# Designing a minibinder against a Kribbella putative kinase

The target was a putative kinase from Kribbella, or possibly one domain of it.

Target sequence: MTRQPTLFLTVGLPCTGKTTAARRIEIEHQALRLTKDEWVKALYGHENPPAAQRVIEGRLIQIGLRSLELGNNVVIDYGLWSRDERSALRQAAADIGAKVEMRYFELAATEQRKRLDQRQAEAPHTTWPMSDEELAEWAASIDIPTPGELDGTEPIDDPPAGFATWAEWRNHHWPPTAS

The starting binder was a 63-residue miniprotein: SKLREFYVKKVEKILEKMGFPNIEEAKKLLREIFEKLGGDNPEKLRSIAEYIVRELKEILEAQ

Folding the sequences together gives this model.
Amino acid sequence: MTRQPTLFLTVGLPCTGKTTAARRIEIEHQALRLTKDEWVKALYGHENPPAAQRVIEGRLIQIGLRSLELGNNVVIDYGLWSRDERSALRQAAADIGAKVEMRYFELAATEQRKRLDQRQAEAPHTTWPMSDEELAEWAASIDIPTPGELDGTEPIDDPPAGFATWAEWRNHHWPPTAS
Amino acid sequence: SKLREFYVKKVEKILEKMGFPNIEEAKKLLREIFEKLGGDNPEKLRSIAEYIVRELKEILEAQ
Repeated sequence: MTRQPTLFLTVGLPCTGKTTAARRIEIEHQALRLTKDEWVKALYGHENPPAAQRVIEGRLIQIGLRSLELGNNVVIDYGLWSRDERSALRQAAADIGAKVEMRYFELAATEQRKRLDQRQAEAPHTTWPMSDEELAEWAASIDIPTPGELDGTEPIDDPPAGFATWAEWRNHHWPPTAS
Repeated sequence: SKLREFYVKKVEKILEKMGFPNIEEAKKLLREIFEKLGGDNPEKLRSIAEYIVRELKEILEAQ
């Protein structure tokens, strides 16, 4: 009947090559690429990201899931640091009958430091040096995917307490309106 | 195709009325969505156009 589409999830910290990989997936798999930062810039221009960033993220997810239902490949290029975010999307793809391919992008601390130092050297008046402690805080903020999560063999978690379904969780985490 | 262009223009008109600051870049991303869907399947084109309009209205109302 319908060709089984794939939902690609790119996971990683800033400056790890995540979006470059998402662009390759877009070309190689003829996928709709949803890079949230591009959409925020397109909708809000030069303004700071709006307080309702989670709303924007959620609306783009809905467009992506609809495209997946129509038989197209999709890549969600958000960062997806939370295991709950990834589980919610794995479940949404499963409900559609789509495959999930999760790609984790990490960078050795020495290379990440090098890229950050180069950015500081190239734009010293508009950037602030990032300390090793700040880099560690970024690294501590991500739920690192397990091998079983990455290859899809690990069962999808149950939703957190208070949510009967991952769809309810998505609506809470990525709400249709800002509060 | 003529059918795809019809739906793209329909959604672009709606975007123009929404008042987003960087409307031309939003139109560019919109056209990329329709290009990735491929083909001239009228049901797919209509469905995604309706979905995009609905979701973009939600973004606007959340502001």

The site was mostly helical. The target offered nonpolar surface at L32, W39, L43, Y44, I63 and L70, alongside the charged side chains of E26, R59 and R66. The binder met it with helix 2, helix 3 and neighbouring loop residues. All structures and statements about binding here came from prediction, with nothing measured.

Each variant was made from the incumbent, the best design up to that point, and compared with it. Changes always refer to the binder, and target residues are marked as such.

## 1. N22S+Q63N

With N22S+Q63N, computed binding went down. Loop residue N22 had rested on target A42, whereas serine hydrogen-bonded to the target backbone at A42 and L43. At the binder's C-terminus, the shorter N63 gave up a hydrogen bond to target Y44 and bonded to the backbone of target A51 and A52. The new hydrogen bonds did not add up to an advantage, and the starting design stayed.

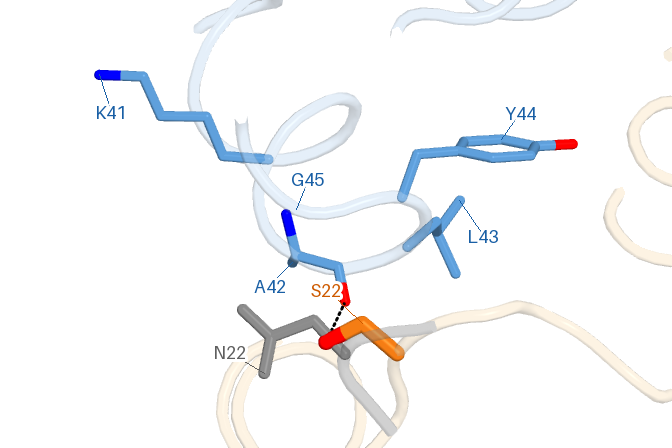
N22S near target K41, A42, L43 and Y44, with the old side chain gray, the new one orange and target residues blue. Here and below, any dashes link polar atoms that lie close in one sampled model; the text follows the consensus of the predictions, so the two can differ.

## 2. L30W+I48F

L30W+I48F was predicted to diminish binding greatly. L30 in helix 2 had only grazed target W39, while I48 in helix 3 lay against target R66. The variant could not be placed reliably on the target. The aromatic rings may have been too bulky, though neither was tested alone.

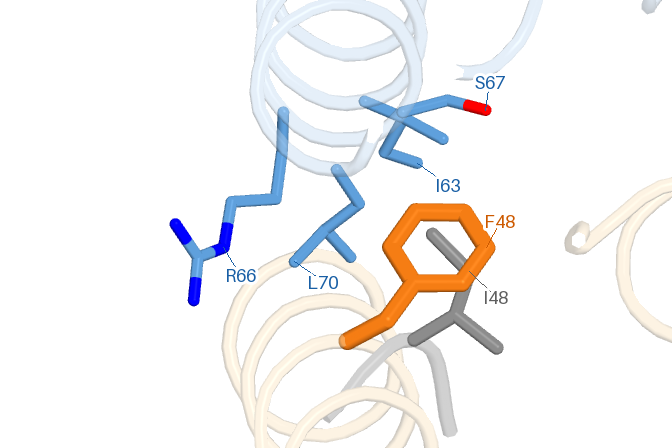
I48F beside target I63, R66, S67 and L70.

## 3. L29V

Computed binding fell steeply with L29V. In helix 2, leucine had packed against target E38 and W39, and valine yielded no dependable complex. Valine is shorter and branches close to the backbone, so it may have fallen short of that surface or destabilized the helix.

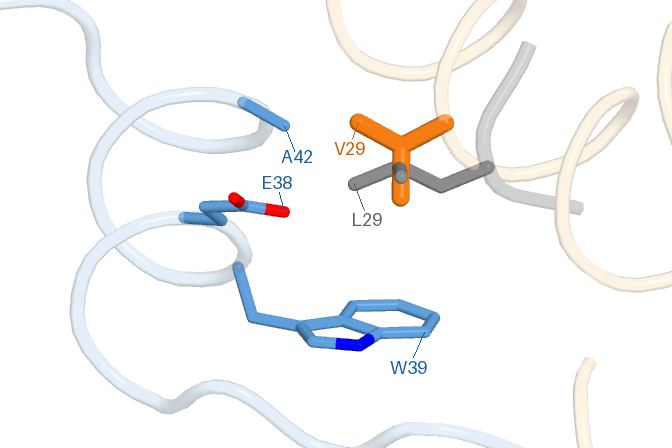
L29V with target E38, W39 and A42.

## 4. L37M+I52L

The pair L37M+I52L lowered computed binding. Loop residue L37 had brushed target S67 and N72, and methionine settled against target L32 and S67. Position 52 still met target I63, but I48 lost target R66 and I59 lost target I56. These conservative changes may have shifted helix 3, and both were dropped.

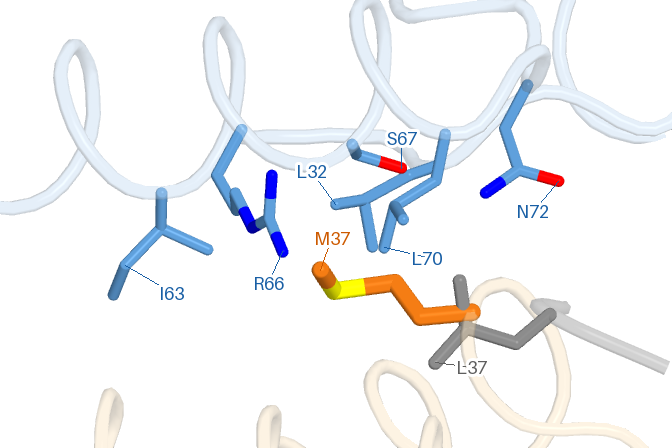
L37M among target L32, S67, L70 and N72.

## 5. A62Q

A62Q sent computed binding far down. Near the end of helix 3, alanine had fitted against target V55 and T177. Glutamine left the binding arrangement uncertain, perhaps because a long polar side chain could not occupy a space suited to a methyl group.

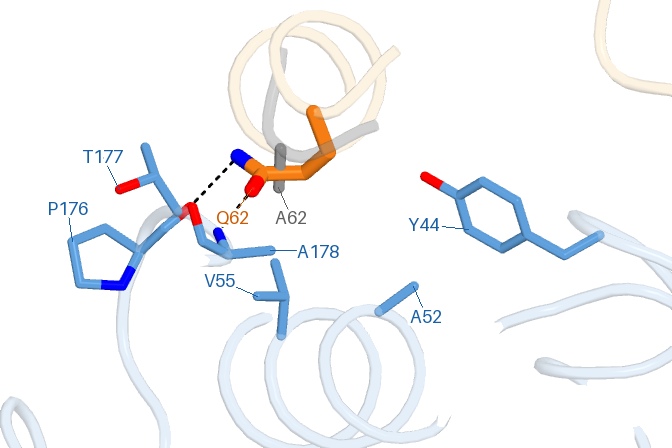
A62Q near target Y44, V55, P176 and T177.

## 6. E58I

E58I was predicted to boost binding. In helix 3, glutamate had leaned on target R59 without forming a salt bridge. Isoleucine kept that contact and also reached target P176, suggesting that a nonpolar group suited the proline ring and the arginine's hydrocarbon stem. Backbone hydrogen bonds also appeared from N22 to target L43 and from G38 to target N72. This variant became the incumbent.

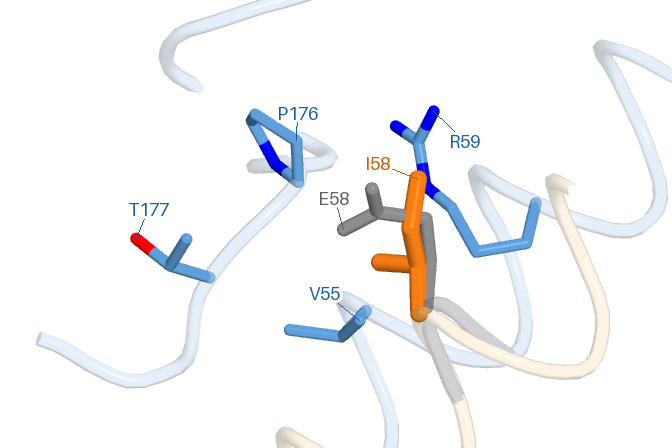
E58I beside target V55, R59, P176 and T177.

## 7. N22L+E55Q

After N22L+E55Q, computed binding dropped sharply. N22 had hydrogen-bonded to the backbone of target K41, and E55 in helix 3 had formed a salt bridge with target R59. A leucine side chain cannot hydrogen-bond, and glutamine has no charge. Either loss could have mattered, but there was no trustworthy complex to inspect.

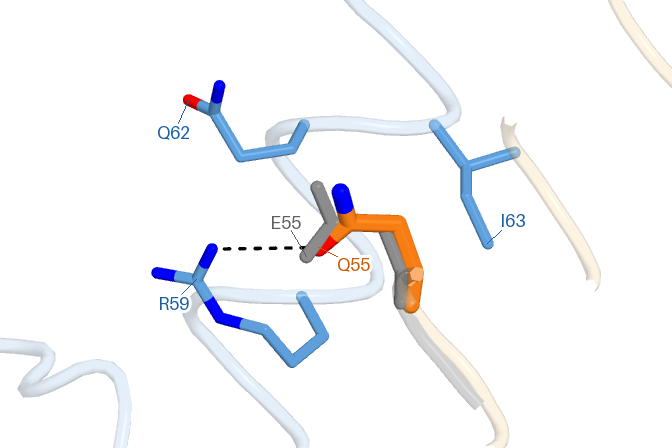
E55Q with target R59, Q62 and I63.

## 8. I48K

I48K caused a large fall in computed binding. Isoleucine had lain against target R66 and S67, and with lysine the binder found no clear placement. Putting a positive charge beside the arginine, at a packed position, was a plausible cause.

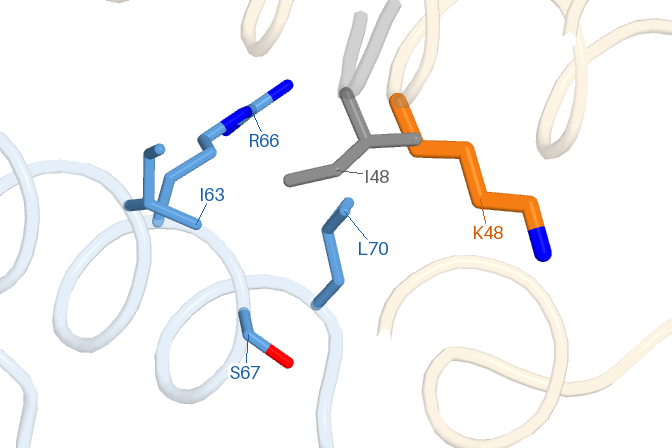
I48K facing target I63, R66, S67 and L70.

## 9. Y51Q

Computed binding went up with Y51Q. In the incumbent, this helix 3 tyrosine had rested only on target R66. Glutamine touched target Q62, I63 and R66 and hydrogen-bonded to the arginine, so a slimmer, flexible polar group may have fitted better. Contacts shifted in the loops too, and binder R54 came near the like charge of target R66. Y51Q was carried forward alongside E58I.

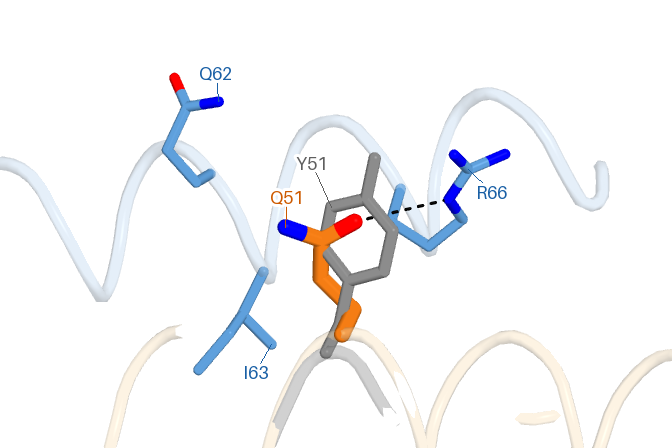
Y51Q next to target Q62, I63 and R66.

## 10. L37V+L60N

Together, L37V+L60N raised computed binding. L37 had by now been contacting target L70, whereas valine nestled against target L32, S67 and N72. I33 and I48 lost some packing. Position 60 had no lasting target contact before or after, which made valine the more visible explanation, but an indirect effect of L60N remained possible. Both changes entered the incumbent.

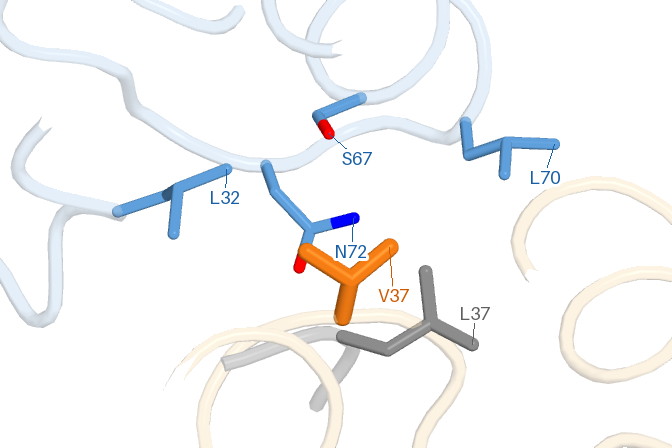
L37V among target L32, S67, L70 and N72.

## 11. F20W

F20W was predicted to diminish binding. The loop phenylalanine had covered target L43, and the larger tryptophan extended to target Y44 as well. Elsewhere, V37 traded target L32 for L70, L29 lost target E38, and K36 lost target A31. The local gain may have disturbed the seating of helix 2, and F20 was retained.

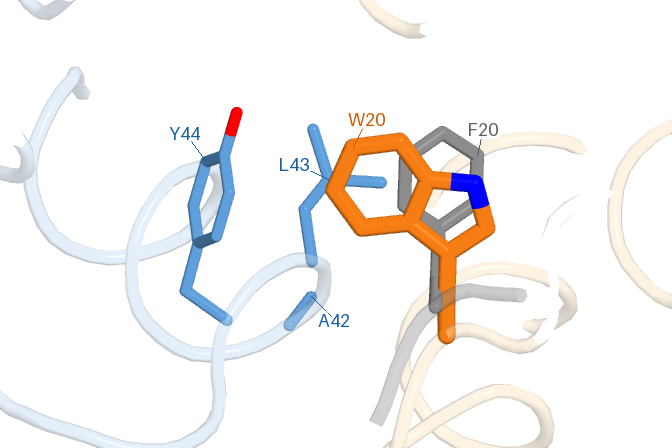
F20W beside target A42, L43 and Y44.

## 12. K36R

K36R left computed binding about the same. At this helix 2 position, lysine and arginine each formed a salt bridge with target E26 and lay along target A31 and L32. Either long, positive side chain seemed to serve, and the incumbent kept lysine.

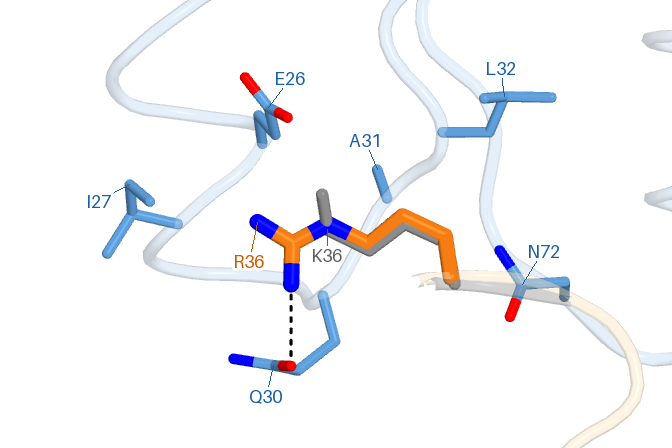
K36R with target E26, A31 and L32.

## 13. E25M+K36E

For E25M+K36E, computed binding went far down. E25 had touched target A42, and K36 had paired with target E26. No reliable complex emerged. Reversing the charge at 36 probably turned attraction into repulsion, although E25M could have contributed.

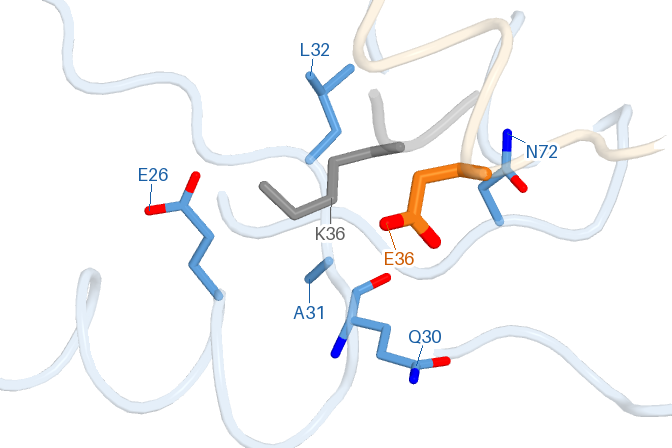
K36E near target E26, Q30, A31 and L32.

## 14. I59L

Computed binding hardly moved with I59L. Isoleucine in helix 3 had contacted target L43, Y44, I56 and R59. Leucine kept the latter pair and reached target V55 instead of the former. Meanwhile, Q51 gained a hydrogen bond to target R66 as S47 lost one. The exchanges apparently balanced, and I59 stayed.

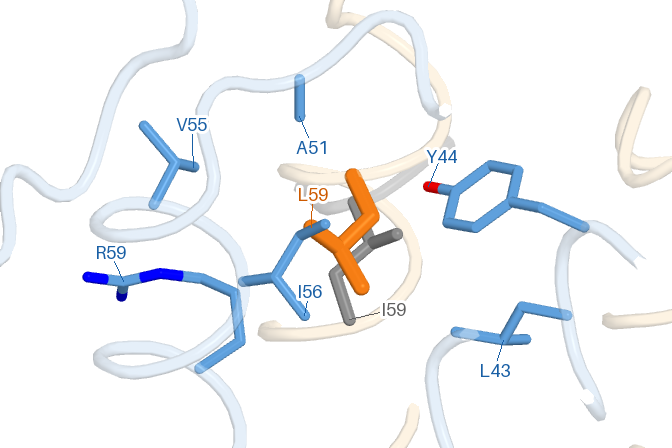
I59L among target L43, Y44, V55, I56 and R59.

## 15. V37L+G38K

V37L+G38K made little difference to computed binding. Leucine returned to target L70, leaving target L32, S67 and N72. G38 had only skimmed target N72, whereas K38 hydrogen-bonded to it through the binder's backbone. I33 and I48 regained their earlier packing. Either G38K offset the reversal or valine itself had mattered little. The incumbent was unchanged.

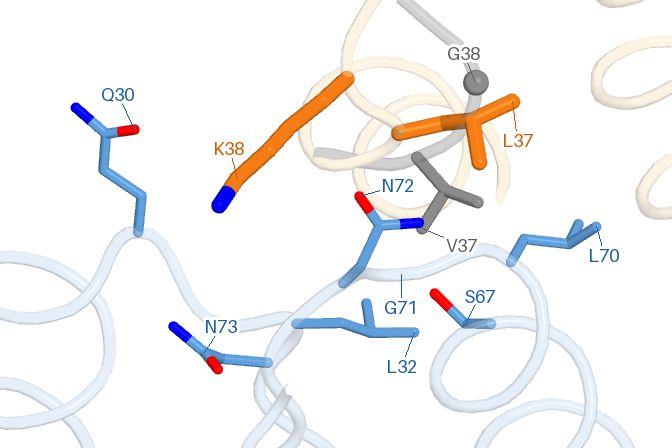
V37L+G38K near target L32, S67, L70 and N72.

## 16. E32D

With E32D, computed binding held roughly steady. Glutamate in helix 2 had made only glancing contact with target R33, and the shorter aspartate had no persistent partner. The position appeared peripheral, and the change was not kept.

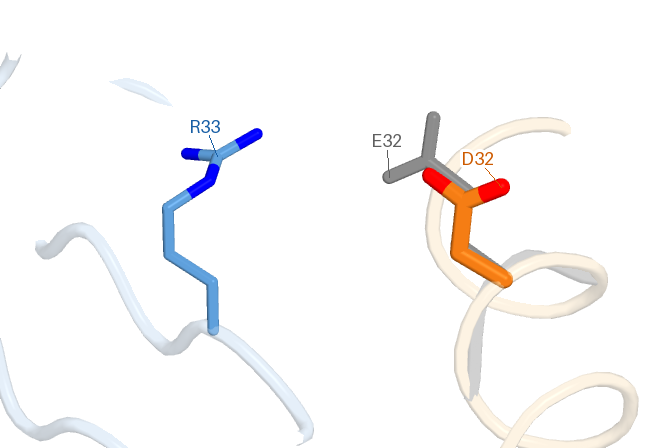
E32D beside target R33.

## The resulting design and what the target favored

The best design was variant 10, carrying L37V+Y51Q+E58I+L60N. Its computed binding was far above that of the start, and its interface was predicted with confidence.

Final sequence: SKLREFYVKKVEKILEKMGFPNIEEAKKLLREIFEKVGGDNPEKLRSIAEQIVRELKIINEAQ

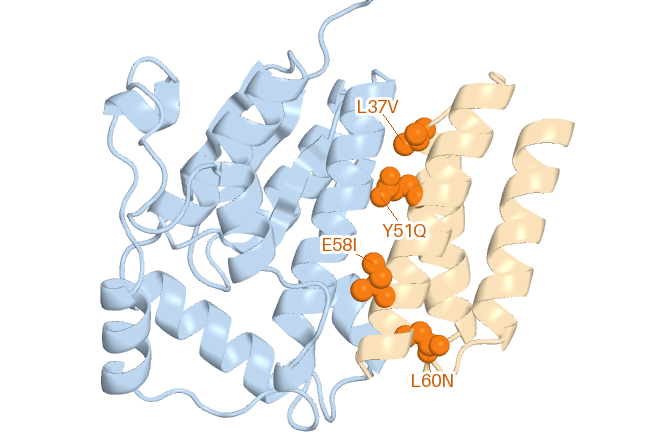
The final complex, with the target pale blue, the binder pale orange and side chains that differ from the start as orange spheres.

The predictions favored a closely fitted nonpolar interface. F20 and P21 covered target L43, while L29, L30 and I33 gathered around target W39. Along helix 3, I48 met target R66, I52 met target I63, and the small A62 met target V55. Isoleucine or leucine served at 59, and valine at 37 was matched by leucine paired with K38.

Among polar contacts, the predictions favored lysine or arginine at 36, opposite target E26, and probably an acid at 55, opposite target R59. The clearest individual predicted gains came from nonpolar isoleucine at 58, near target P176, and glutamine at 51, against target I63 and R66.

The predictions argued against valine at 29, tryptophan at 20, lysine at 48 and glutamine at 62. Paired changes also cautioned against aromatic bulk at 30 and 48, replacing N22, neutralizing E55 and reversing the charge at 36.